Q: The target is a Bet v I/Major latex protein domain-containing protein: MNLKHNLSFLLYIQVIFISTFSPKHTLCSNPLYTFFPFIKIKDLTMGKLEVEVETKSSPDKLWGTIKETPTLFPKIFPDRYKSVEVLEGDGASVGSVLLMKYHETTPGVTFSKERIDEADNANKSLAYTVIEGEILALYPTFNAKLQVVPKGDGSLVKWSLEYEKASEEVPEPTFIKEFATQTFTGLDAHIQKA

The starting binder is a nanobody, numbered sequentially along its chain: QVQLVETGGGSVQAGDSLTLSCAASERKISYYRMGWYRQVPGKEREPVAALRGAGSSANYADSVEGRFTISRDNAKNTMYLRMSSLKPEDTAVYYCAAGWLFSPSDEYEYWGQGTQVTVSS

Folding the sequences together gives this model.
């Protein structure tokens, strides 16, 4: 049972349940009241975003290009990255740390450090966490995952972000969906041109 | 919500320098994109300077480039506009502005009350 993946649904049920009880009489003896205040407050700062990108490139070609991030991304996206440096590891395996230095035209960020948390070549999946950078001022937890799966003659990239907002007023990081879409579309175009 | 207060305006002569401050409260300025605008009565508010990223680079209007410097100090929660070689054409009410760092809109959501700068010939 993946109750963790349905957290927003559980929050929705808790809000409805509370609205249907008279608060003043159910507050004193109902175990759900004790549970509700803590879950509601914390869950409003947590979120998940997902995007799927269809590409023409085969899963093997696309996955291979993703693993070449330090050498390829500044070349494919010269208006986005000044450099991508490997600070630890080989840049593709678990424990690798990458330093992304962004071009001056990129609003809001100058760098990020990203750690690879999971890497599965057989399933073509990768998980990574931003461990340093301006983005953490707004999103102190910023964890991404991707998987490349076959679709038709090409691939489908399933990308997701789990995040924590610094406070409830911080907007959802919806900009990242277009950023991710542009990334995988750009990788696909690069592969197709070669 | 972030509260922005401009100080440092006043009357000066052409060629003088002036530094404006934008003190922020209630929220850290590291959460925001920030910039300076100015307005002459009867005209639309116009951009003067804007910080890119976390304050490492900036854009300037053509009319002020080379004369004005925008900066921020996150520890003091304050943004600055150092204005040098002032001209009578720089006379305006100056506003600081802030918008969420990763907002999809280029528009700024939060504005100060403004501070008057007057430059005499």
């Amino acid at each position: 049972m993946n109750l963790k993946h349905n957290l927003s649904f559980l929050l929705y049920i808790q809000v409805i349940f509370i609205s249907t009880f008279s608060p003043k009489h159910t507050l004193c003896s109902n175990p759900l009241y004790t549970f509700f205040p803590f879950i509601k407050i914390k869950d409003l700062t947590m979120g998940k975003l997902e995007v799927e990108v269809e590409t023409k490139s085969s899963p093997d070609k696309l996955w291979g290009t993703i693993k070449e991030t330090p050498t390829l991304f500044p070349k494919i996206f010269p208006d986005r990255y000044k450099s991508v440096e490997v600070l630890e590891g080989d840049g593709a395996s678990v424990g690798s740390v990458l330093l992304m230095k962004y071009h001056e035209t990129t609003p809001g960020v100058t760098f990020s450090k990203e750690r690879i948390d999971e890497a599965d070549n057989a399933n073509k999946s990768l998980a990574y966490t931003v461990i340093e950078g301006e983005i953490l001022a707004l999103y102190p937890t910023f964890n991404a995952k991707l998987q490349v799966v076959p679709k038709g003659d090409g691939s489908l990239v399933k990308w997701s972000l789990e995040y924590e907002k610094a406070s409830e007023e911080v907007p959802e990081p919806t900009f990242i969906k277009e950023f991710a879409t542009q990334t995988f579309t750009g990788l696909d175009a690069h592969i197709q041109k070669a | 919500q972030v509260q922005l207060v401009e100080t440092g305006g006043g009357s000066v002569q052409a060629g003088d320098s002036l530094t404006l401050s934008c003190a922020a409260s209630e929220r850290k300025i590291s959460y925001y994109r920030m910039g300076w605008y100015r307005q002459v009565p009867g005209k639309e508010r116009e951009p003067v300077a804007a910080l890119r990223g976390a304050g490492s680079s900036a854009n300037y209007a053509d009319s002020v480039e080379g004369r004005f410097t925008i900066s921020r100090d996150n520890a003091k929660n304050t943004m600055y506009l150092r204005m040098s070689s002032l001209k009578p054409e720089d006379t305006a009410v100056y506003y600081c502005a802030a918008g969420w760092l990763f907002s999809p809109s280029d528009e700024y959501e939060y504005w100060g009350q403004g501070t008057q700068v007057t430059v005499s010939s």

Where does it sit?

A: Its three binding loops, CDR1 to CDR3, meet the target around Glu104 to Val109, a helical stretch including Leu138, and Glu169 to Phe175. The site mixes hydrophobic side chains, exposed backbone and acidic residues. All structures and binding effects here are computed, not measured.

Q: Is the Trp100Thr variant predicted to be the better binder?

A: No, predicted far worse. In CDR3, Trp100 lies against the target's Leu138, Glu169, Val170 and Pro171. With threonine, the binder cannot be placed reliably. Such a small side chain probably cannot cover that largely hydrophobic patch.

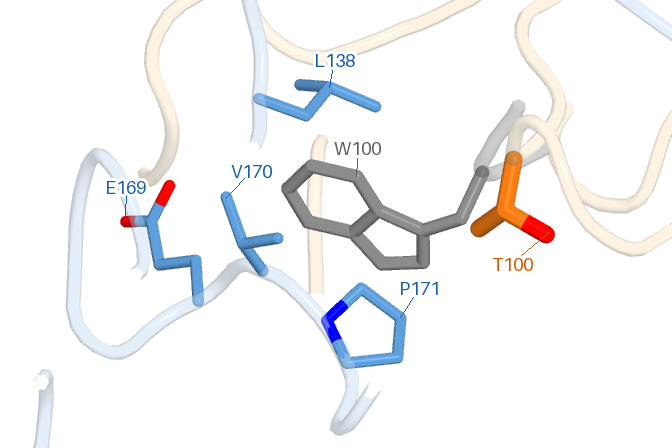
Trp100Thr, with the old side chain gray, the new one orange, and target Leu138, Glu169, Val170 and Pro171 blue. Dashes in these pictures mark polar contacts in a single prediction; the text goes by what most predictions agree on, which may be fewer bonds.

Q: Does Arg52Gly/Ala54Tyr leave affinity intact?

A: No, predicted affinity drops. In CDR2, Arg52 hydrogen-bonds to the backbone of target Glu104, and Ala54 rests on target Glu134. The variant's placement is uncertain, so lost arginine contacts and crowding by tyrosine both remain possible causes.

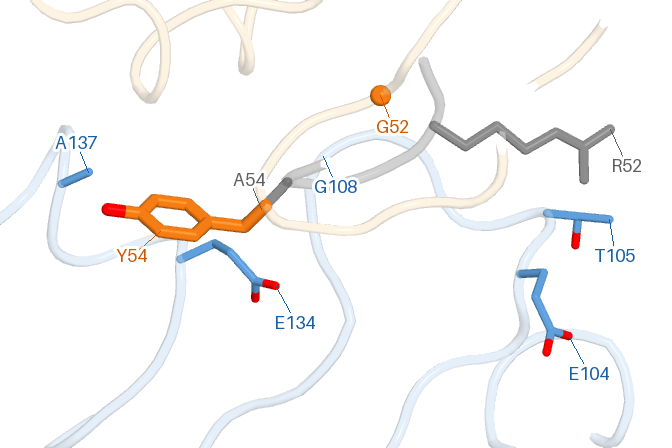
Arg52Gly/Ala54Tyr laid onto the earlier pose, near target Glu104 and Glu134.

Q: How would you classify Arg27Leu/Ser30Thr: enhancing, neutral or detrimental?

A: Strongly detrimental to predicted affinity. In CDR1, Arg27 forms a salt bridge with target Glu169, while Ser30 grazes target Ala137. No clear binding mode emerges afterwards. Leucine offers the carboxylate no polar partner, a plausible cause, though the swaps are not separated.

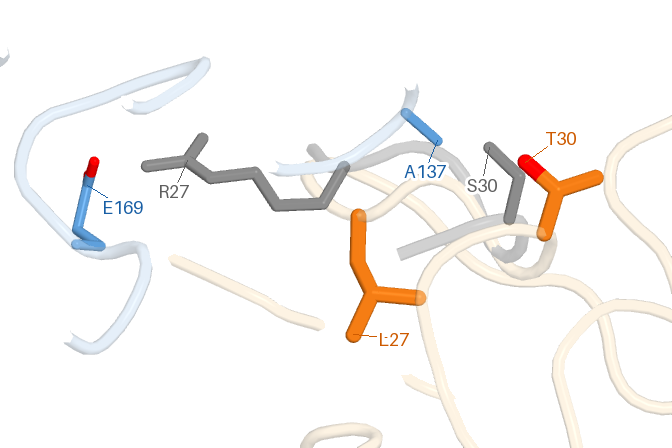
Arg27Leu/Ser30Thr laid onto the earlier pose, beside target Ala137 and Glu169.

Q: Does Gly53Tyr/Ser56Glu favour binding or disfavour it?

A: Neither, the prediction suggests, so the starting design stays. In CDR2, Gly53 only skims target Gly108 and Val109, whereas tyrosine leans on target Thr106, Pro107 and Gly108. Binder position 56 makes no lasting contact either way. Losses may offset the gain: binder Arg52 gives up its bond to target Glu104, and binder Trp100 leaves target Leu138.

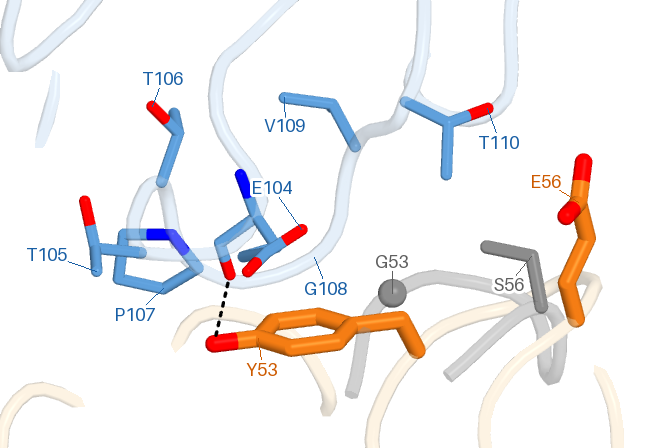
Gly53Tyr/Ser56Glu beside target residues Glu104 to Thr110.

Q: Is Phe102Ile predicted to bind better?

A: Yes, and it becomes the best design so far. In CDR3, Phe102 contacts target Gly108, Val109, Ile135, Leu138 and Phe175, and isoleucine keeps all but Gly108. Elsewhere, binder Tyr31 gains a hydrogen bond to target Ser167 and contact with Val170, and binder Arg33 meets target Pro107, although binder Ala54 leaves target Glu134. A smaller hydrophobic side chain may let the neighbouring loops settle more closely.

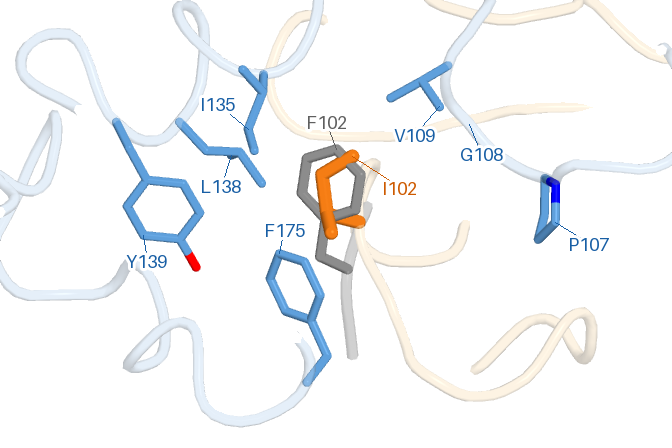
Phe102Ile among target Val109, Ile135, Leu138 and Phe175.

Q: Does affinity survive adding Arg52Asn/Asp106Gly to that design?

A: Not intact: it is predicted to drop. Binder Arg52 now hydrogen-bonds to the backbone of target Tyr102, His103 and Glu104, and lies against Glu104 and Thr110. Asparagine holds no stable contact, probably for lack of reach. In CDR3, Gly106 also loses aspartate's faint contact with target Pro107, and may share the blame.

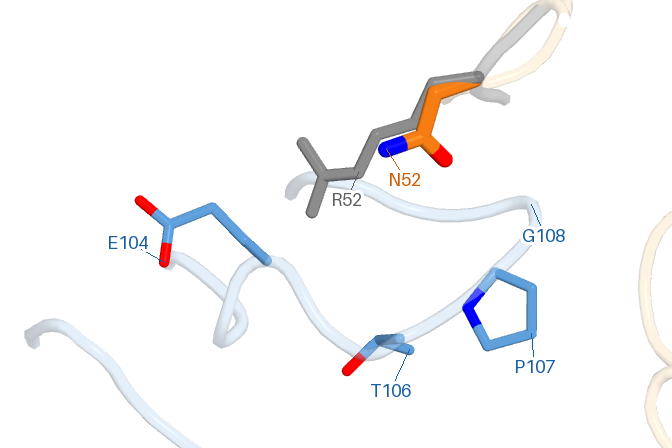
Arg52Asn, with the old binder laid onto the new pose, near target Glu104, Thr106, Pro107 and Gly108.

Q: Is Tyr31Gln/Leu101Arg enhancing, neutral or detrimental?

A: Predicted to be severely detrimental. Binder Tyr31 covers target Leu138, Ala166 and Val170 and bonds to Ser167, while binder Leu101 sits against target Gly108, Glu134 and Leu138. The variant finds no dependable pose. Both swaps put polar groups beside target Leu138, which likely suits them poorly.

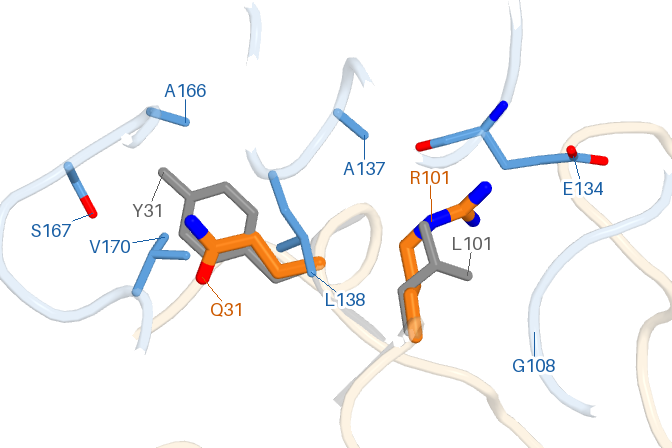
Tyr31Gln/Leu101Arg laid onto the earlier pose, around target Glu134, Leu138, Ser167 and Val170.

Q: Briefly: Ser30Asn/Asp106Thr and binding?

A: No real effect is predicted, and neither swap is kept. Before and after, binder position 30 just brushes target Ala137, and position 106 target Pro107. Such marginal contacts apparently tolerate these polar exchanges.

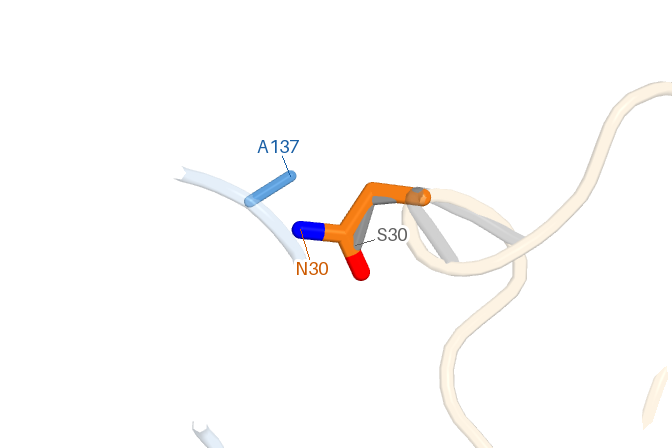
Ser30Asn beside target Ala137.

Q: Does Tyr31Lys/Leu101Ile favour binding or disfavour it?

A: It heavily disfavours predicted binding. The binder's tyrosine and leucine both rested on target Leu138, and without them its placement is unresolved. Lysine replaces an aromatic face with a flexible, charged chain, while isoleucine stays hydrophobic but branches differently. As in the earlier round at these positions, either swap could be responsible.

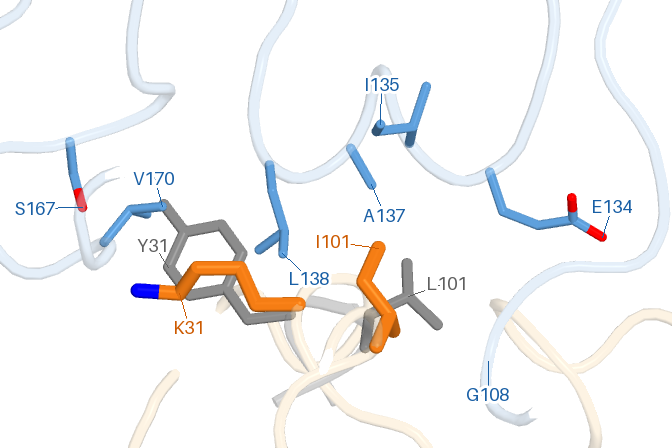
Tyr31Lys/Leu101Ile laid onto the earlier pose, near target Gly108, Glu134, Leu138 and Val170.

Q: Is Tyr31Trp/Asp106Asn predicted to be the better binder?

A: Yes, predicted better, and both swaps join Ile102 in the best design so far. Binder Trp31 still covers target Leu138, Ala166 and Val170. It rests against Ser167 instead of bonding to it, and hydrogen-bonds to the backbone of target Ala137. Binder Asn106 only grazes target Asn6 and Pro107, and binder Arg52 loses its bond to target Glu104. The larger ring and its NH donor seem the likelier source of the gain, but are not tested alone.

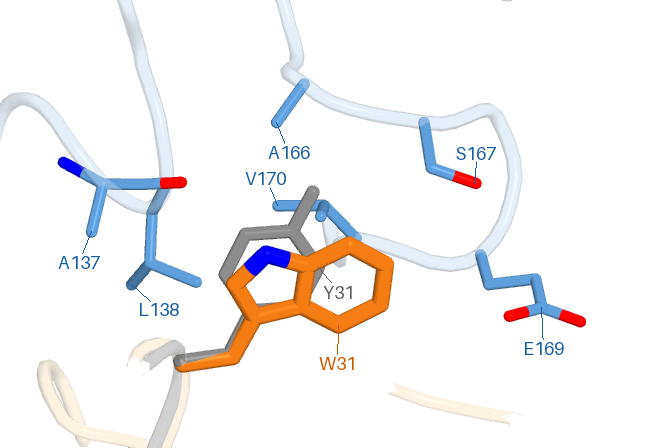
Tyr31Trp, with the old binder laid onto the new pose, near target Ala137, Leu138, Ala166, Ser167 and Val170.

Q: Does Arg52Pro leave affinity intact?

A: No, predicted affinity falls sharply. The arginine lay along target Glu104 and Thr110, whereas proline scarcely reaches Gly108. Binder Trp31 also loses its bond to target Ala137. This lone swap points to position 52, though proline may distort CDR2 as well as remove contacts.

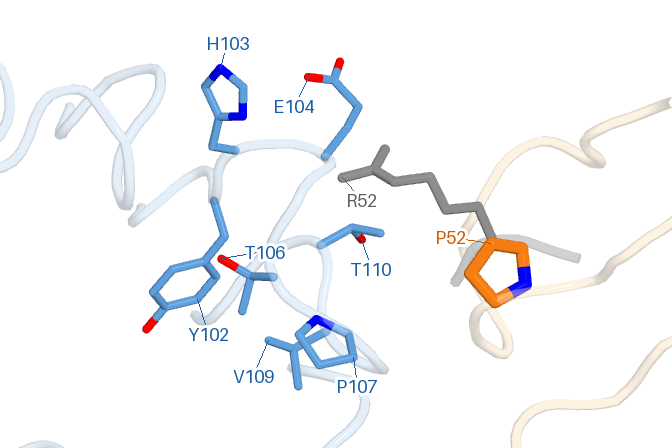
Arg52Pro near target Tyr102, His103, Glu104 and Thr110.

Q: How does Arg33Gly/Ser105Thr classify?

A: As strongly detrimental in the prediction. In CDR1, Arg33 presses on target Pro107 and Gly108, which glycine hardly reaches. Binder position 105, previously free, gains only a light touch on target Thr106 and Pro107. The binder shifts: its Lys28 takes over Arg27's salt bridge to target Glu169, and its Trp31 meets target Glu169 and Pro171 but loses the Ala137 bond. Arg33 may help hold the binder's orientation, and the new contacts evidently do not compensate.

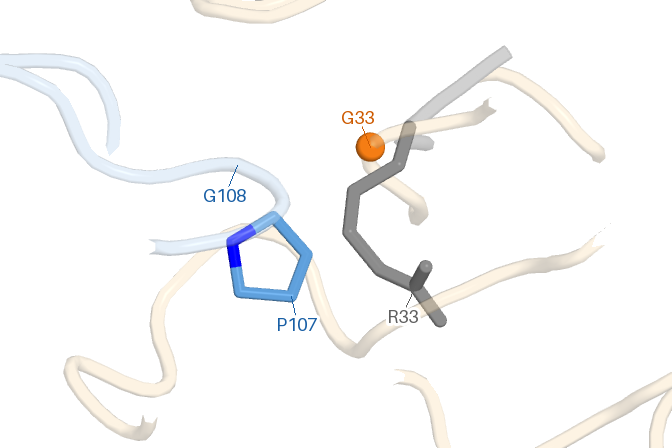
Arg33Gly beside target Pro107 and Gly108.

Q: And Ser103Tyr/Asn106Gln, in brief?

A: Predicted binding is about the same, so neither is carried forward. Binder position 103 trades a glancing contact with target Asn6 for packing against Pro171, Gln106 loses asparagine's faint contacts, and binder Arg52 regains its bond to target Glu104. The contacts do not explain why these gains bring no benefit.

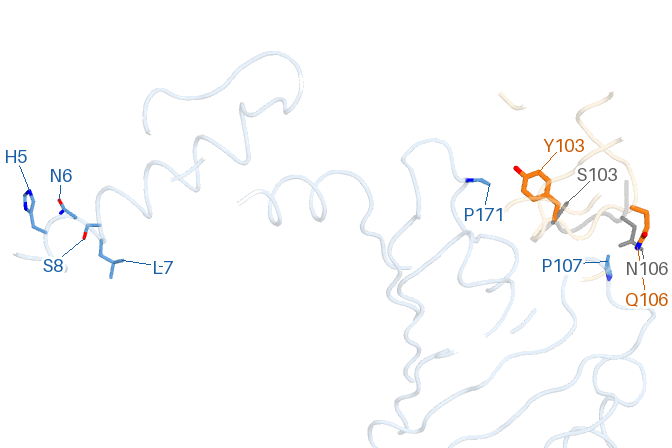
Ser103Tyr/Asn106Gln with target Asn6, Pro107 and Pro171.

Q: Does Trp31Phe/Asn106Asp favour binding or disfavour it?

A: It is predicted to disfavour it. Binder Phe31 contacts target Leu138, Ala166, Glu169 and Val170, but its ring has no donor for the Ala137 backbone. Binder Asp106 merely skims target Pro107, and binder Trp100 gains contact with target Glu169. This fits a role for tryptophan's size and hydrogen bond, although position 106 again changes alongside it.

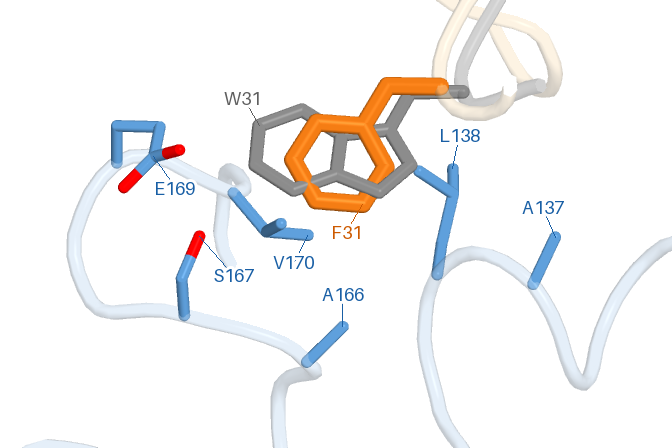
Trp31Phe among target Ala137, Leu138, Ala166, Glu169 and Val170.

Q: Is Arg27His/Gly99Ala predicted to bind better?

A: Yes, and both swaps are kept. Binder His27 still lies against target Glu169, with a hydrogen bond replacing the salt bridge. Position 99 in CDR3 has no persistent target contact before or after, though alanine might stiffen the loop. Binder Trp31 adds packing against target Ala137, and binder Ile102 trades target Ile135 for Pro171. Neither swap can take the credit alone.

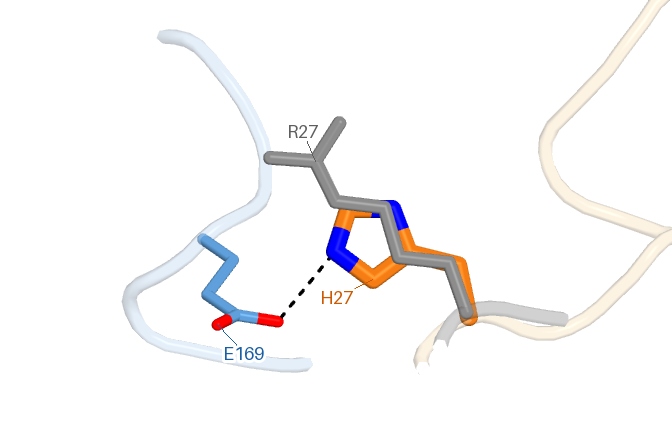
Arg27His beside target Glu169.

Q: Which design comes out best overall?

A: The one carrying Arg27His/Tyr31Trp/Gly99Ala/Phe102Ile/Asp106Asn. It is predicted to bind far better than the start, with a confidently modelled interface.

Its sequence is: QVQLVETGGGSVQAGDSLTLSCAASEHKISWYRMGWYRQVPGKEREPVAALRGAGSSANYADSVEGRFTISRDNAKNTMYLRMSSLKPEDTAVYYCAAAWLISPSNEYEYWGQGTQVTVSS

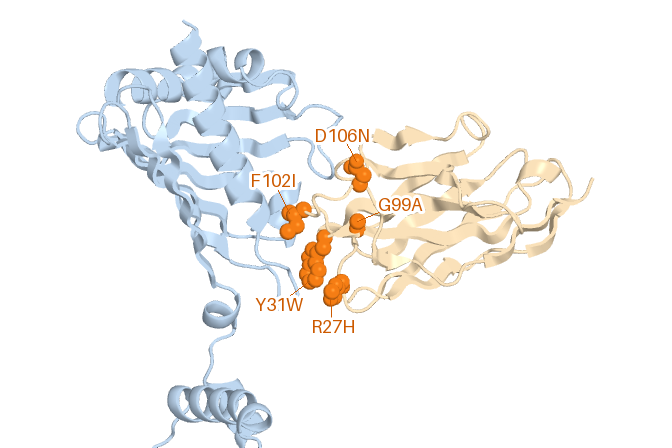
The final complex, with the target pale blue, the binder pale orange, and side chains that differ from the start as orange spheres.

Q: What does this target want from a binder?

A: The predictions favour hydrophobic cover around target Leu138, supplied by binder Trp31, Trp100, Leu101 and Ile102. Position 100 prefers its large ring to threonine, whereas 102 does better with compact isoleucine than with phenylalanine. At 31, the favoured designs carry an aromatic ring that also bonds to the backbone of target Ala137.

Around that core, they favour a hydrogen-bonding partner at binder position 27 for target Glu169, with no need for a salt bridge, and long arginines at 33 and 52 reaching the target loop from His103 to Thr110.

They argue against shortening those arginines, putting leucine opposite target Glu169, or bringing strongly polar or charged side chains into the core, though much of that evidence comes from paired swaps. Variants adding tyrosine at binder position 53 or 103 make new contacts without a predicted gain.